Substitutions in a nanobody against an ArsA HSP20-like domain

The target is an ArsA HSP20-like domain-containing protein from Sulfolobaceae: MPAFRDLDELIKNLIKKEEEKLRRIEEEFEKEFKGFSSPLYSFRETDESYEYLIDMPKANLSTLKVESRPRKLYIACKTKDGKEYRLNITLPEDADPATMDVSKAKWLLKVTIKKRK

The starting nanobody, numbered sequentially rather than by an antibody scheme, is: EVQLVESGGGLVQAGGSLRLFCAASGFTDSYYNLAWLRQAPGKRREWVADISRGGKAYYADSVKDRFTISRDNAKNTVSLQMNSLKPEDTAIYFCARSHVSVGEDYDDIDGAYDYWGQGTQVTVSS

Backbone model:
């Protein structure tokens, strides 16, 4: 069965190549986020929804951007003193971004996303 | 170009009704809230209501049960049905956009919105 050894090495090389590609993608994301603050946040799941509570001290809410992409929640906001927050969260598979609601809860930004049925 | 254009303001007797309308255009963001705010002469701007893309509505206590905010995402429009109008509802009403519902307790209301309409006058006579 000499072909099994050659196939096994080919599979290992393909996996290694794919891992290297993923590592480079992660490095590019790290460079893009360099120099920005990542705000503290907490996550909570209820029977019907996912909730994110995000703490952005001194946020200038007129600059707030919230976007949903497939399985991603992106948040960017400048502070009143000129700094910038950026946050990228991977959403659960059954989160329905069409139901997203963004509100303030005291000093926190609250993002609620309902589950698909 | 991003624009918000209000209409439907006017003069009405106390106890009457009006419907305000706001047409939004030029928005490319995936998520935003639309809001109504108002400013009476000599007073600070006051939050009235807002509505999320998903249709969740929030109201100031002073207008709760009398006003209804509605949104049509296909037409990019928001409306405010105002019933049982009182003289204290007299104000310029502004349509505005944000990415967050801030509510009536937020102390920097003007700082929560990135686009504003020019406003429409509502006058309620006794």
């Amino acid at each position: 069965m000499p072909a099994f050894r050659d196939l096994d090495e080919l599979i290992k090389n393909l996996i290694k190549k794919e891992e290297e590609k993923l590592r480079r993608i992660e490095e590019e994301f790290e460079k893009e986020f360099k120099g920005f603050s990542s705000p503290l946040y907490s996550f909570r799941e209820t029977d019907e929804s996912y909730e994110y509570l995000i703490d952005m001290p001194k946020a200038n809410l007129s600059t707030l951007k919230v976007e949903s992409r497939p399985r991603k929640l992106y948040i960017a906001c400048k502070t009143k003193d000129g700094k910038e927050y950026r946050l990228n969260i991977t959403l659960p598979e059954d989160a329905d971004p069409a139901t997203m609601d963004v509100s303030k809860a005291k000093w926190l930004l609250k993002v609620t996303i309902k589950k698909r049925k | 170009e991003v624009q918000l254009v209000e209409s439907g303001g006017g003069l009405v007797q106390a106890g009457g009704s009006l419907r305000l309308f706001c047409a939004a255009s030029g928005f490319t963001d995936s998520y935003y809230n639309l809001a109504w705010l108002r400013q009476a002469p000599g007073k600070r701007r006051e939050w009235v209501a807002d509505i999320s893309r998903g249709g969740k509505a929030y109201y100031a206590d002073s207008v709760k049960d009398r006003f209804t905010i509605s949104r049509d995402n296909a037409k990019n429009t928001v409306s405010l049905q105002m019933n049982s109008l009182k003289p204290e509802d007299t104000a310029i009403y502004f349509c505005a956009r944000s990415h967050v519902s801030v509510g009536e307790d937020y102390d920097d209301i003007d700082g929560a919105y990135d686009y504003w309409g020019q406003g429409t006058q509502v006058t309620v006579s006794s």

All structures and binding outcomes here are computed, and none comes from an experiment.

In round 1, with Y31I, the binder may well hold the target less avidly, the model suggests. The CDR1 tyrosine lies against target V66, M100, D101 and V102 and hydrogen-bonds to the V102 backbone. Isoleucine presumably cannot span this patch, and the variant has no reliable pose.

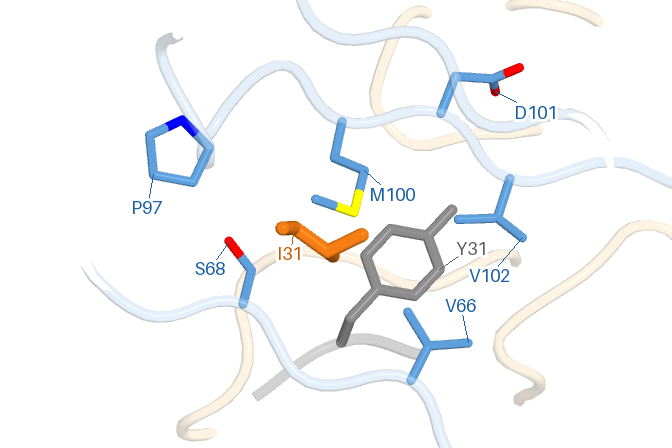
Y31I, with the old side chain gray, the new one orange and target residues, including V66, M100 and V102, blue. Throughout, dashed lines are the polar contacts of just the one model drawn; the description keeps to bonds found in a majority of the models.

Per the model, Y31P/S101T in round 2 probably lowers affinity sharply. The same ring is lost, along with a CDR3 serine whose backbone pairs with target V102 and K104. Proline could distort CDR1, or branched threonine could crowd the pairing, but no dependable structure emerges to separate them.

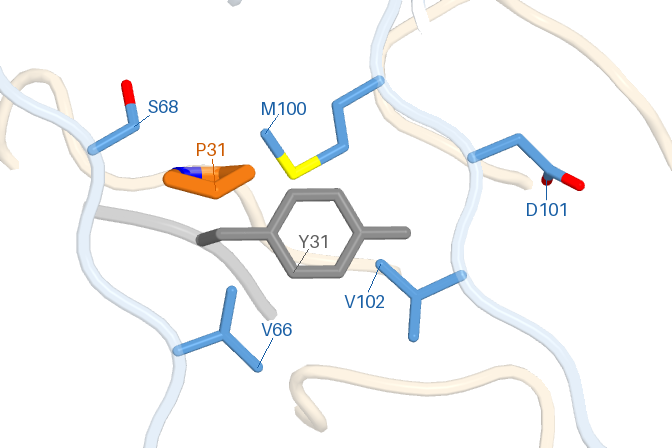
Y31P beside target V66, M100 and V102.

Round 3's H99L/S101R variant is predicted to lose much of its affinity. In CDR3, H99 rests on target L64 and K65 and hydrogen-bonds to the L64 backbone, which a leucine side chain cannot do. Arginine may also be too bulky where serine meets target S103. Neither new residue can be placed with confidence.

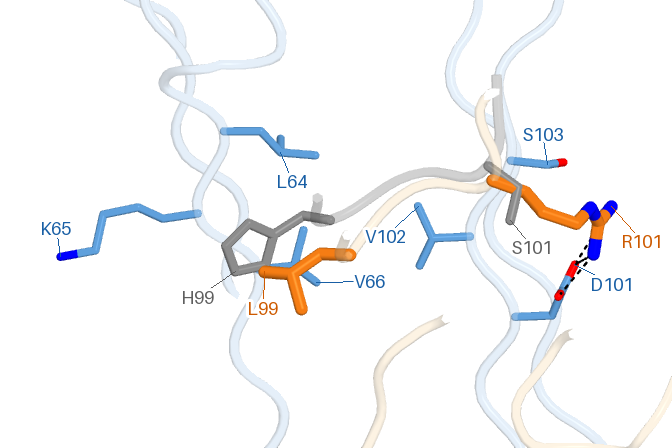
H99L/S101R with target L64 to V66 and D101 to S103.

With H99W/Y106E/A112L in round 4, the binder is expected to bind about as before. Tryptophan keeps the hydrogen bond to target L64 and also reaches V66. Further along CDR3, E106 trades packing on target L61 and K104 for a salt bridge to K104, while L112 now lies against both. Gains and losses may cancel, and the starting design remains the parent sequence.

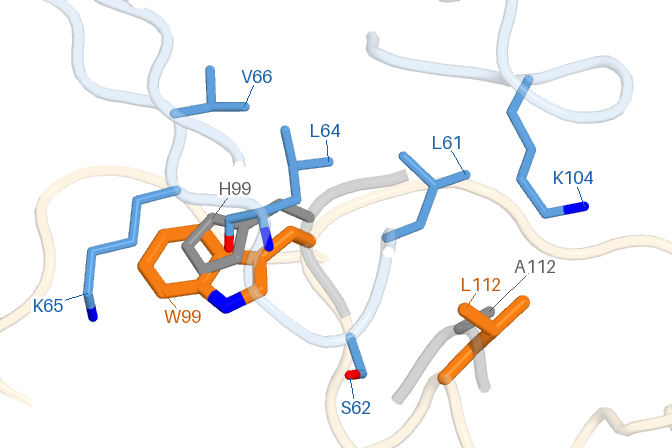
H99W and A112L with target L61, L64, V66 and K104.

By the model's account, H99L/Y106M in round 5 probably weakens binding greatly, leaving the pose uncertain. Methionine replaces the ring that covers target L61 and K104, and leucine again removes the hydrogen bond to target L64. Since the W99 variant keeps that bond and holds up, a hydrogen-bonding ring may matter here, though H99L is not isolated.

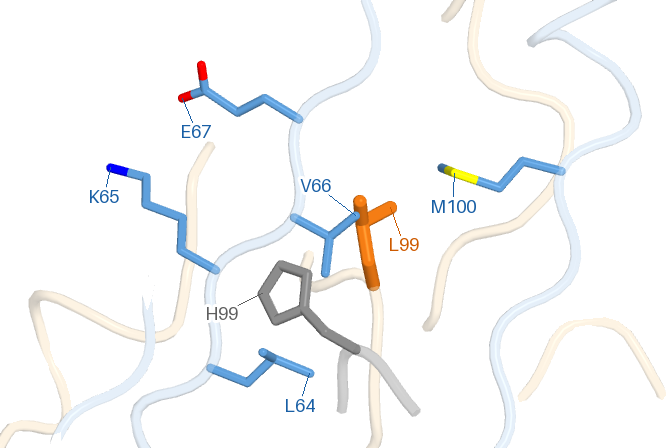
H99L near target L64, K65 and V66.

The K56N/G111K variant of round 6 is predicted to lose affinity. In CDR2, K56 leans on target D101, and asparagine removes a complementary charge. In CDR3, G111 makes a backbone hydrogen bond with target S62, an approach that a long lysine might disturb. Without a trustworthy pose, either explanation is tentative.

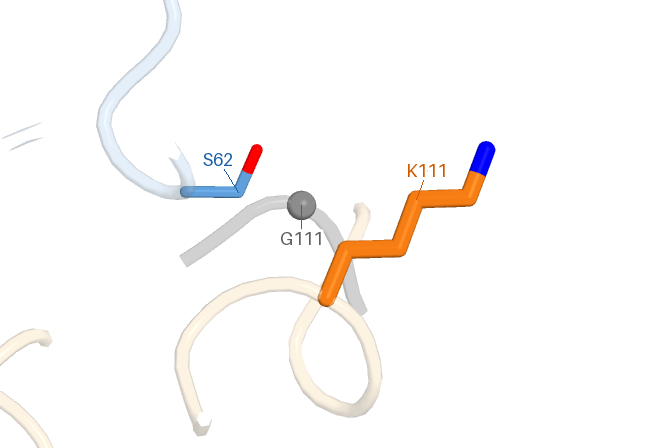
G111K next to target S62.

With Y58K in round 7, the binder may well bind more avidly, by prediction, and this becomes the parent sequence. The CDR2 tyrosine packs against and hydrogen-bonds to target D101, whereas lysine only grazes target S103. Binder S30 also loses its hydrogen bond to target S68. These contacts do not explain the gain, although positive charge near the aspartate could help.

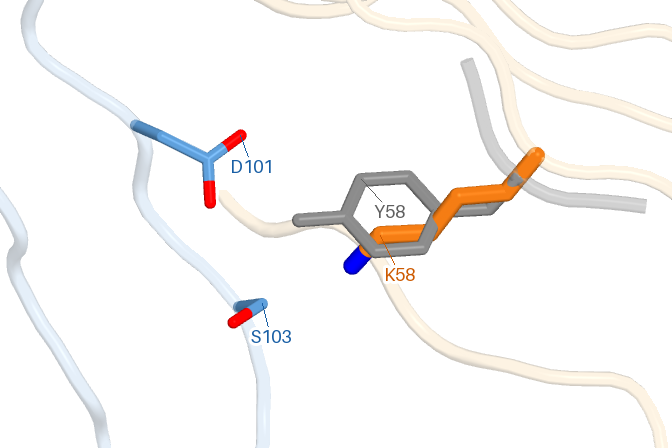
Y58K with target D101 and S103.

Per the model, Y31R in round 8 probably cuts affinity severely. Arginine still meets target M100 but gives up D101 and V102, and binder D29 loses its salt bridge to target K65. A flexible, charged side chain seems a poor replacement for a ring on this largely hydrophobic patch.

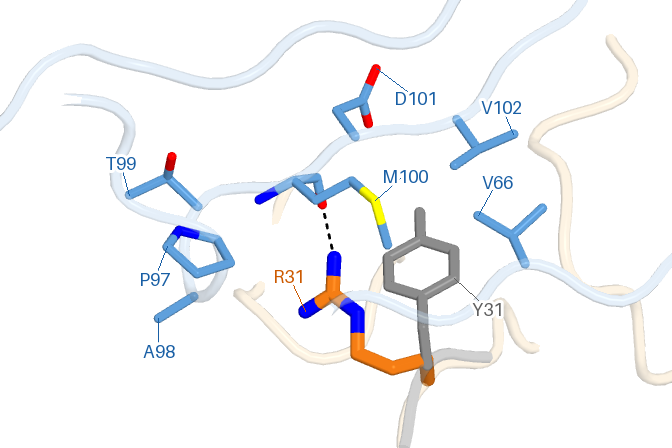
Y31R among target V66, M100, D101 and V102.

Round 9's S30T/G54F variant is predicted to gain affinity, and both substitutions are carried forward. Threonine, like serine, merely skims target E67 and S68. In CDR2, phenylalanine settles on target A98 and M100, where glycine had no lasting contact, and binder K58 now forms a salt bridge with target D101. The added hydrophobic packing is a plausible cause, but neither substitution is tested alone.

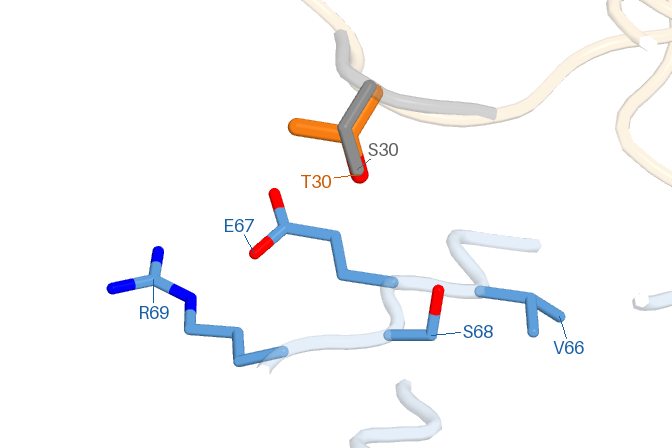
S30T alongside target V66 to R69.

With Y31F/N33I/E104P in round 10, modelled binding is tighter, giving a new parent sequence. F31 loses the hydrogen bond to target V102 but sits against V66, M100 and V102, so the hydroxyl appears dispensable. Binder I33, like the asparagine before it, only brushes target V102, and binder position 104 has no consistent contact either way. Proline might stiffen CDR3, but the contacts do not single out a cause.

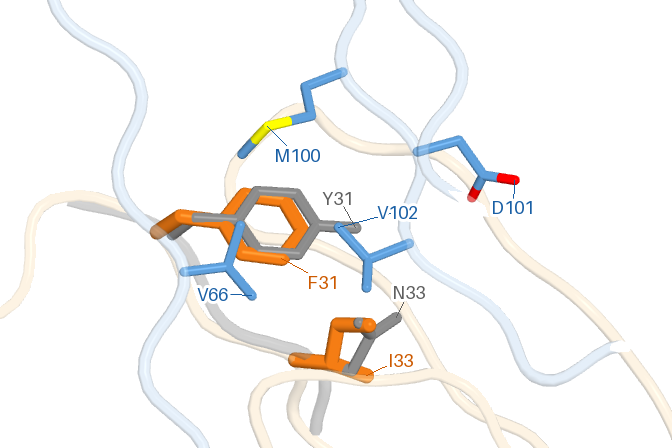
Y31F and N33I with target V66, M100 and V102.

The model indicates that T30R/Y113L/D114L in round 11 probably lowers affinity steeply, with no convincing pose. Binder T30 and Y113 are peripheral, near target S68 and S62 respectively, but D114 in CDR3 forms a salt bridge with target K65. Losing that charge pair is a likely contributor, though the other substitutions may share the blame.

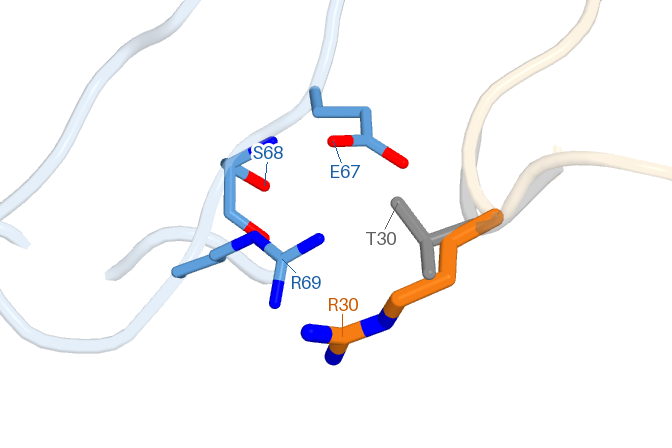
T30R, laid onto the parent's pose, near target E67, S68 and R69.

The K56R/A112I variant of round 12 is expected to lose a great deal of affinity. Arginine keeps the packing on target D101 and adds a salt bridge, while isoleucine presses on target L61, which alanine scarcely reached. Binder Y106 loses its own contact with L61, perhaps through crowding, but the contacts do not account for so large a drop.

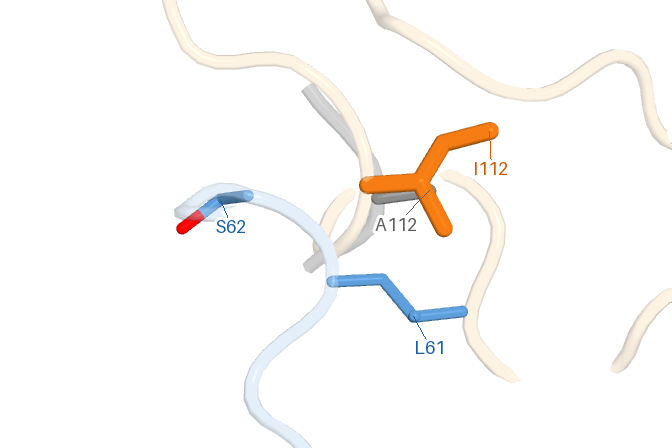
A112I beside target L61 and S62.

With T30S/K58Y in round 13, the binder is predicted to bind far less avidly. Both positions revert to their starting residues, the salt bridge from K58 to target D101 disappears, and the pose shifts, leaving neither restored residue in steady contact. Together with round 7, this suggests a preference for lysine over tyrosine at 58.

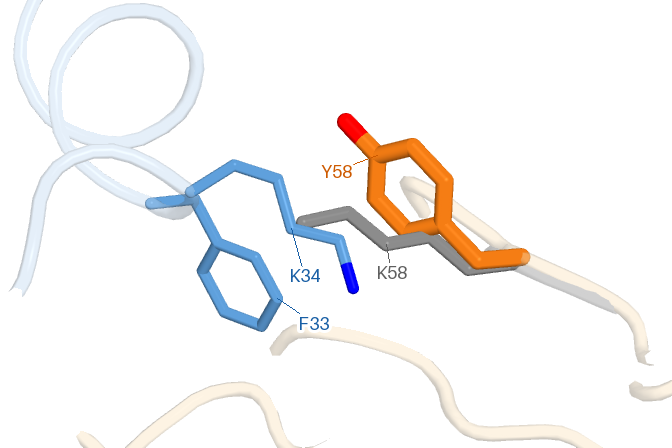
K58Y, with the old binder laid onto the new pose, near target F33 and K34.

Per the model, F31T/V102P in round 14 probably reduces affinity drastically, and no reliable complex results. Threonine is presumably too small to replace the ring on target V66, M100 and V102. The binder's own V102 makes only glancing contact with target L61 and K104, but proline there could disturb the backbone pairing of neighboring S101.

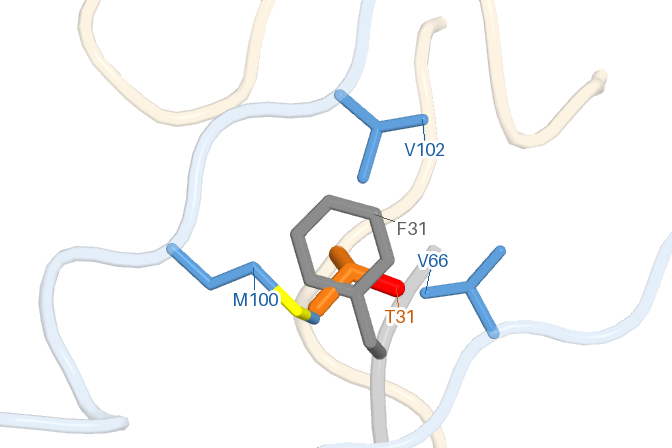
F31T against target V66, M100 and V102.

Round 15's H99T/Y113F/D114M variant is predicted to suffer a large loss of affinity. In the parent sequence, H99 lies on target L64 and K65 and now hydrogen-bonds to the V66 backbone, which threonine may be too short to reach. Methionine cannot keep the salt bridge to target K65, and the peripheral Y113 loses its hydroxyl. The pose is unresolved, and the effects cannot be separated.

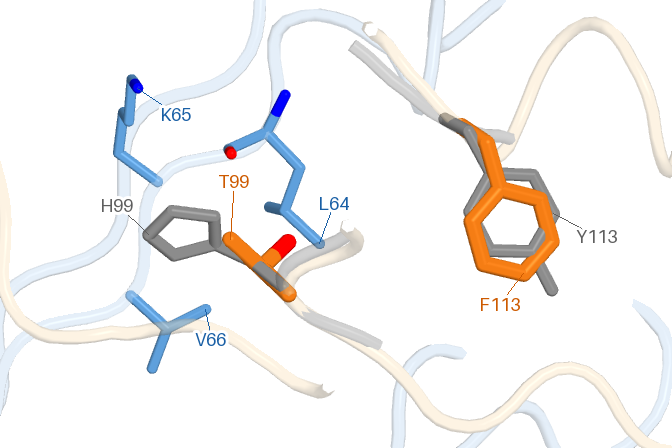
H99T and Y113F, laid onto the parent's pose, with target L64, K65 and V66.

With F54W/G111N in round 16, the binder is expected to bind much as before, so the parent sequence stands. Tryptophan covers target A98 and M100, where phenylalanine covered P97 and A98. Asparagine preserves the backbone hydrogen bond to target S62, suggesting that glycine is not essential. Binder D108 gains a salt bridge to target K80, without evident net benefit.

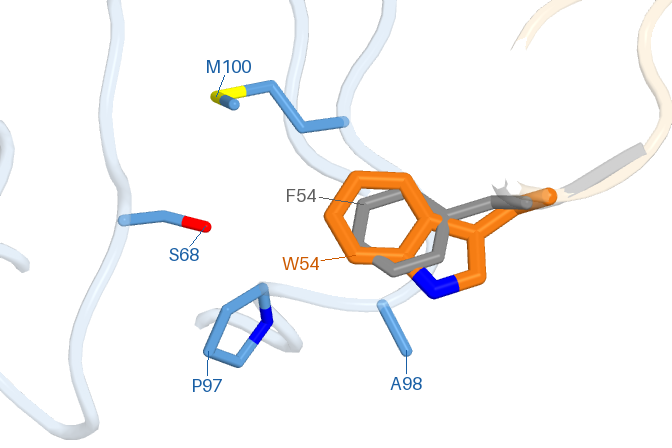
F54W over target P97, A98 and M100.

The best design comes from round 10 and is predicted to bind far better than the start. It carries S30T/Y31F/N33I/G54F/Y58K/E104P: EVQLVESGGGLVQAGGSLRLFCAASGFTDTFYILAWLRQAPGKRREWVADISRFGKAKYADSVKDRFTISRDNAKNTVSLQMNSLKPEDTAIYFCARSHVSVGPDYDDIDGAYDYWGQGTQVTVSS

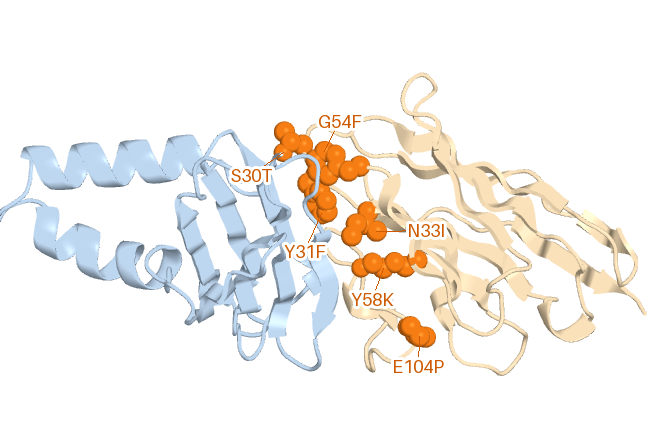
The whole final complex, with the target pale blue, the binder pale orange and side chains that differ from the start as orange spheres.

The predictions favor a binder whose CDR3 engages the target's exposed backbone. Binder S101 pairs with target V102 and K104, position 111 bonds to target S62, and a hydrogen-bonding ring at 99, histidine or tryptophan, meets target L64 to V66. Around these, binder V100 packs among target L64, V102 and L109, and Y106 covers target L61 and K104.

They also favor an aromatic residue at binder position 31 for target V66, M100 and V102, and apparently another at 54, beside target A98. The preferred charges are lysines at 56 and 58 facing target D101, and aspartates at 29 and 114 facing target K65. They argue against replacing the ring at 31 and, on the evidence of combined substitutions only, against leucine or threonine at 99, larger residues at 101 and hydrophobic residues at 114. An extra salt bridge is no guarantee of better predicted binding.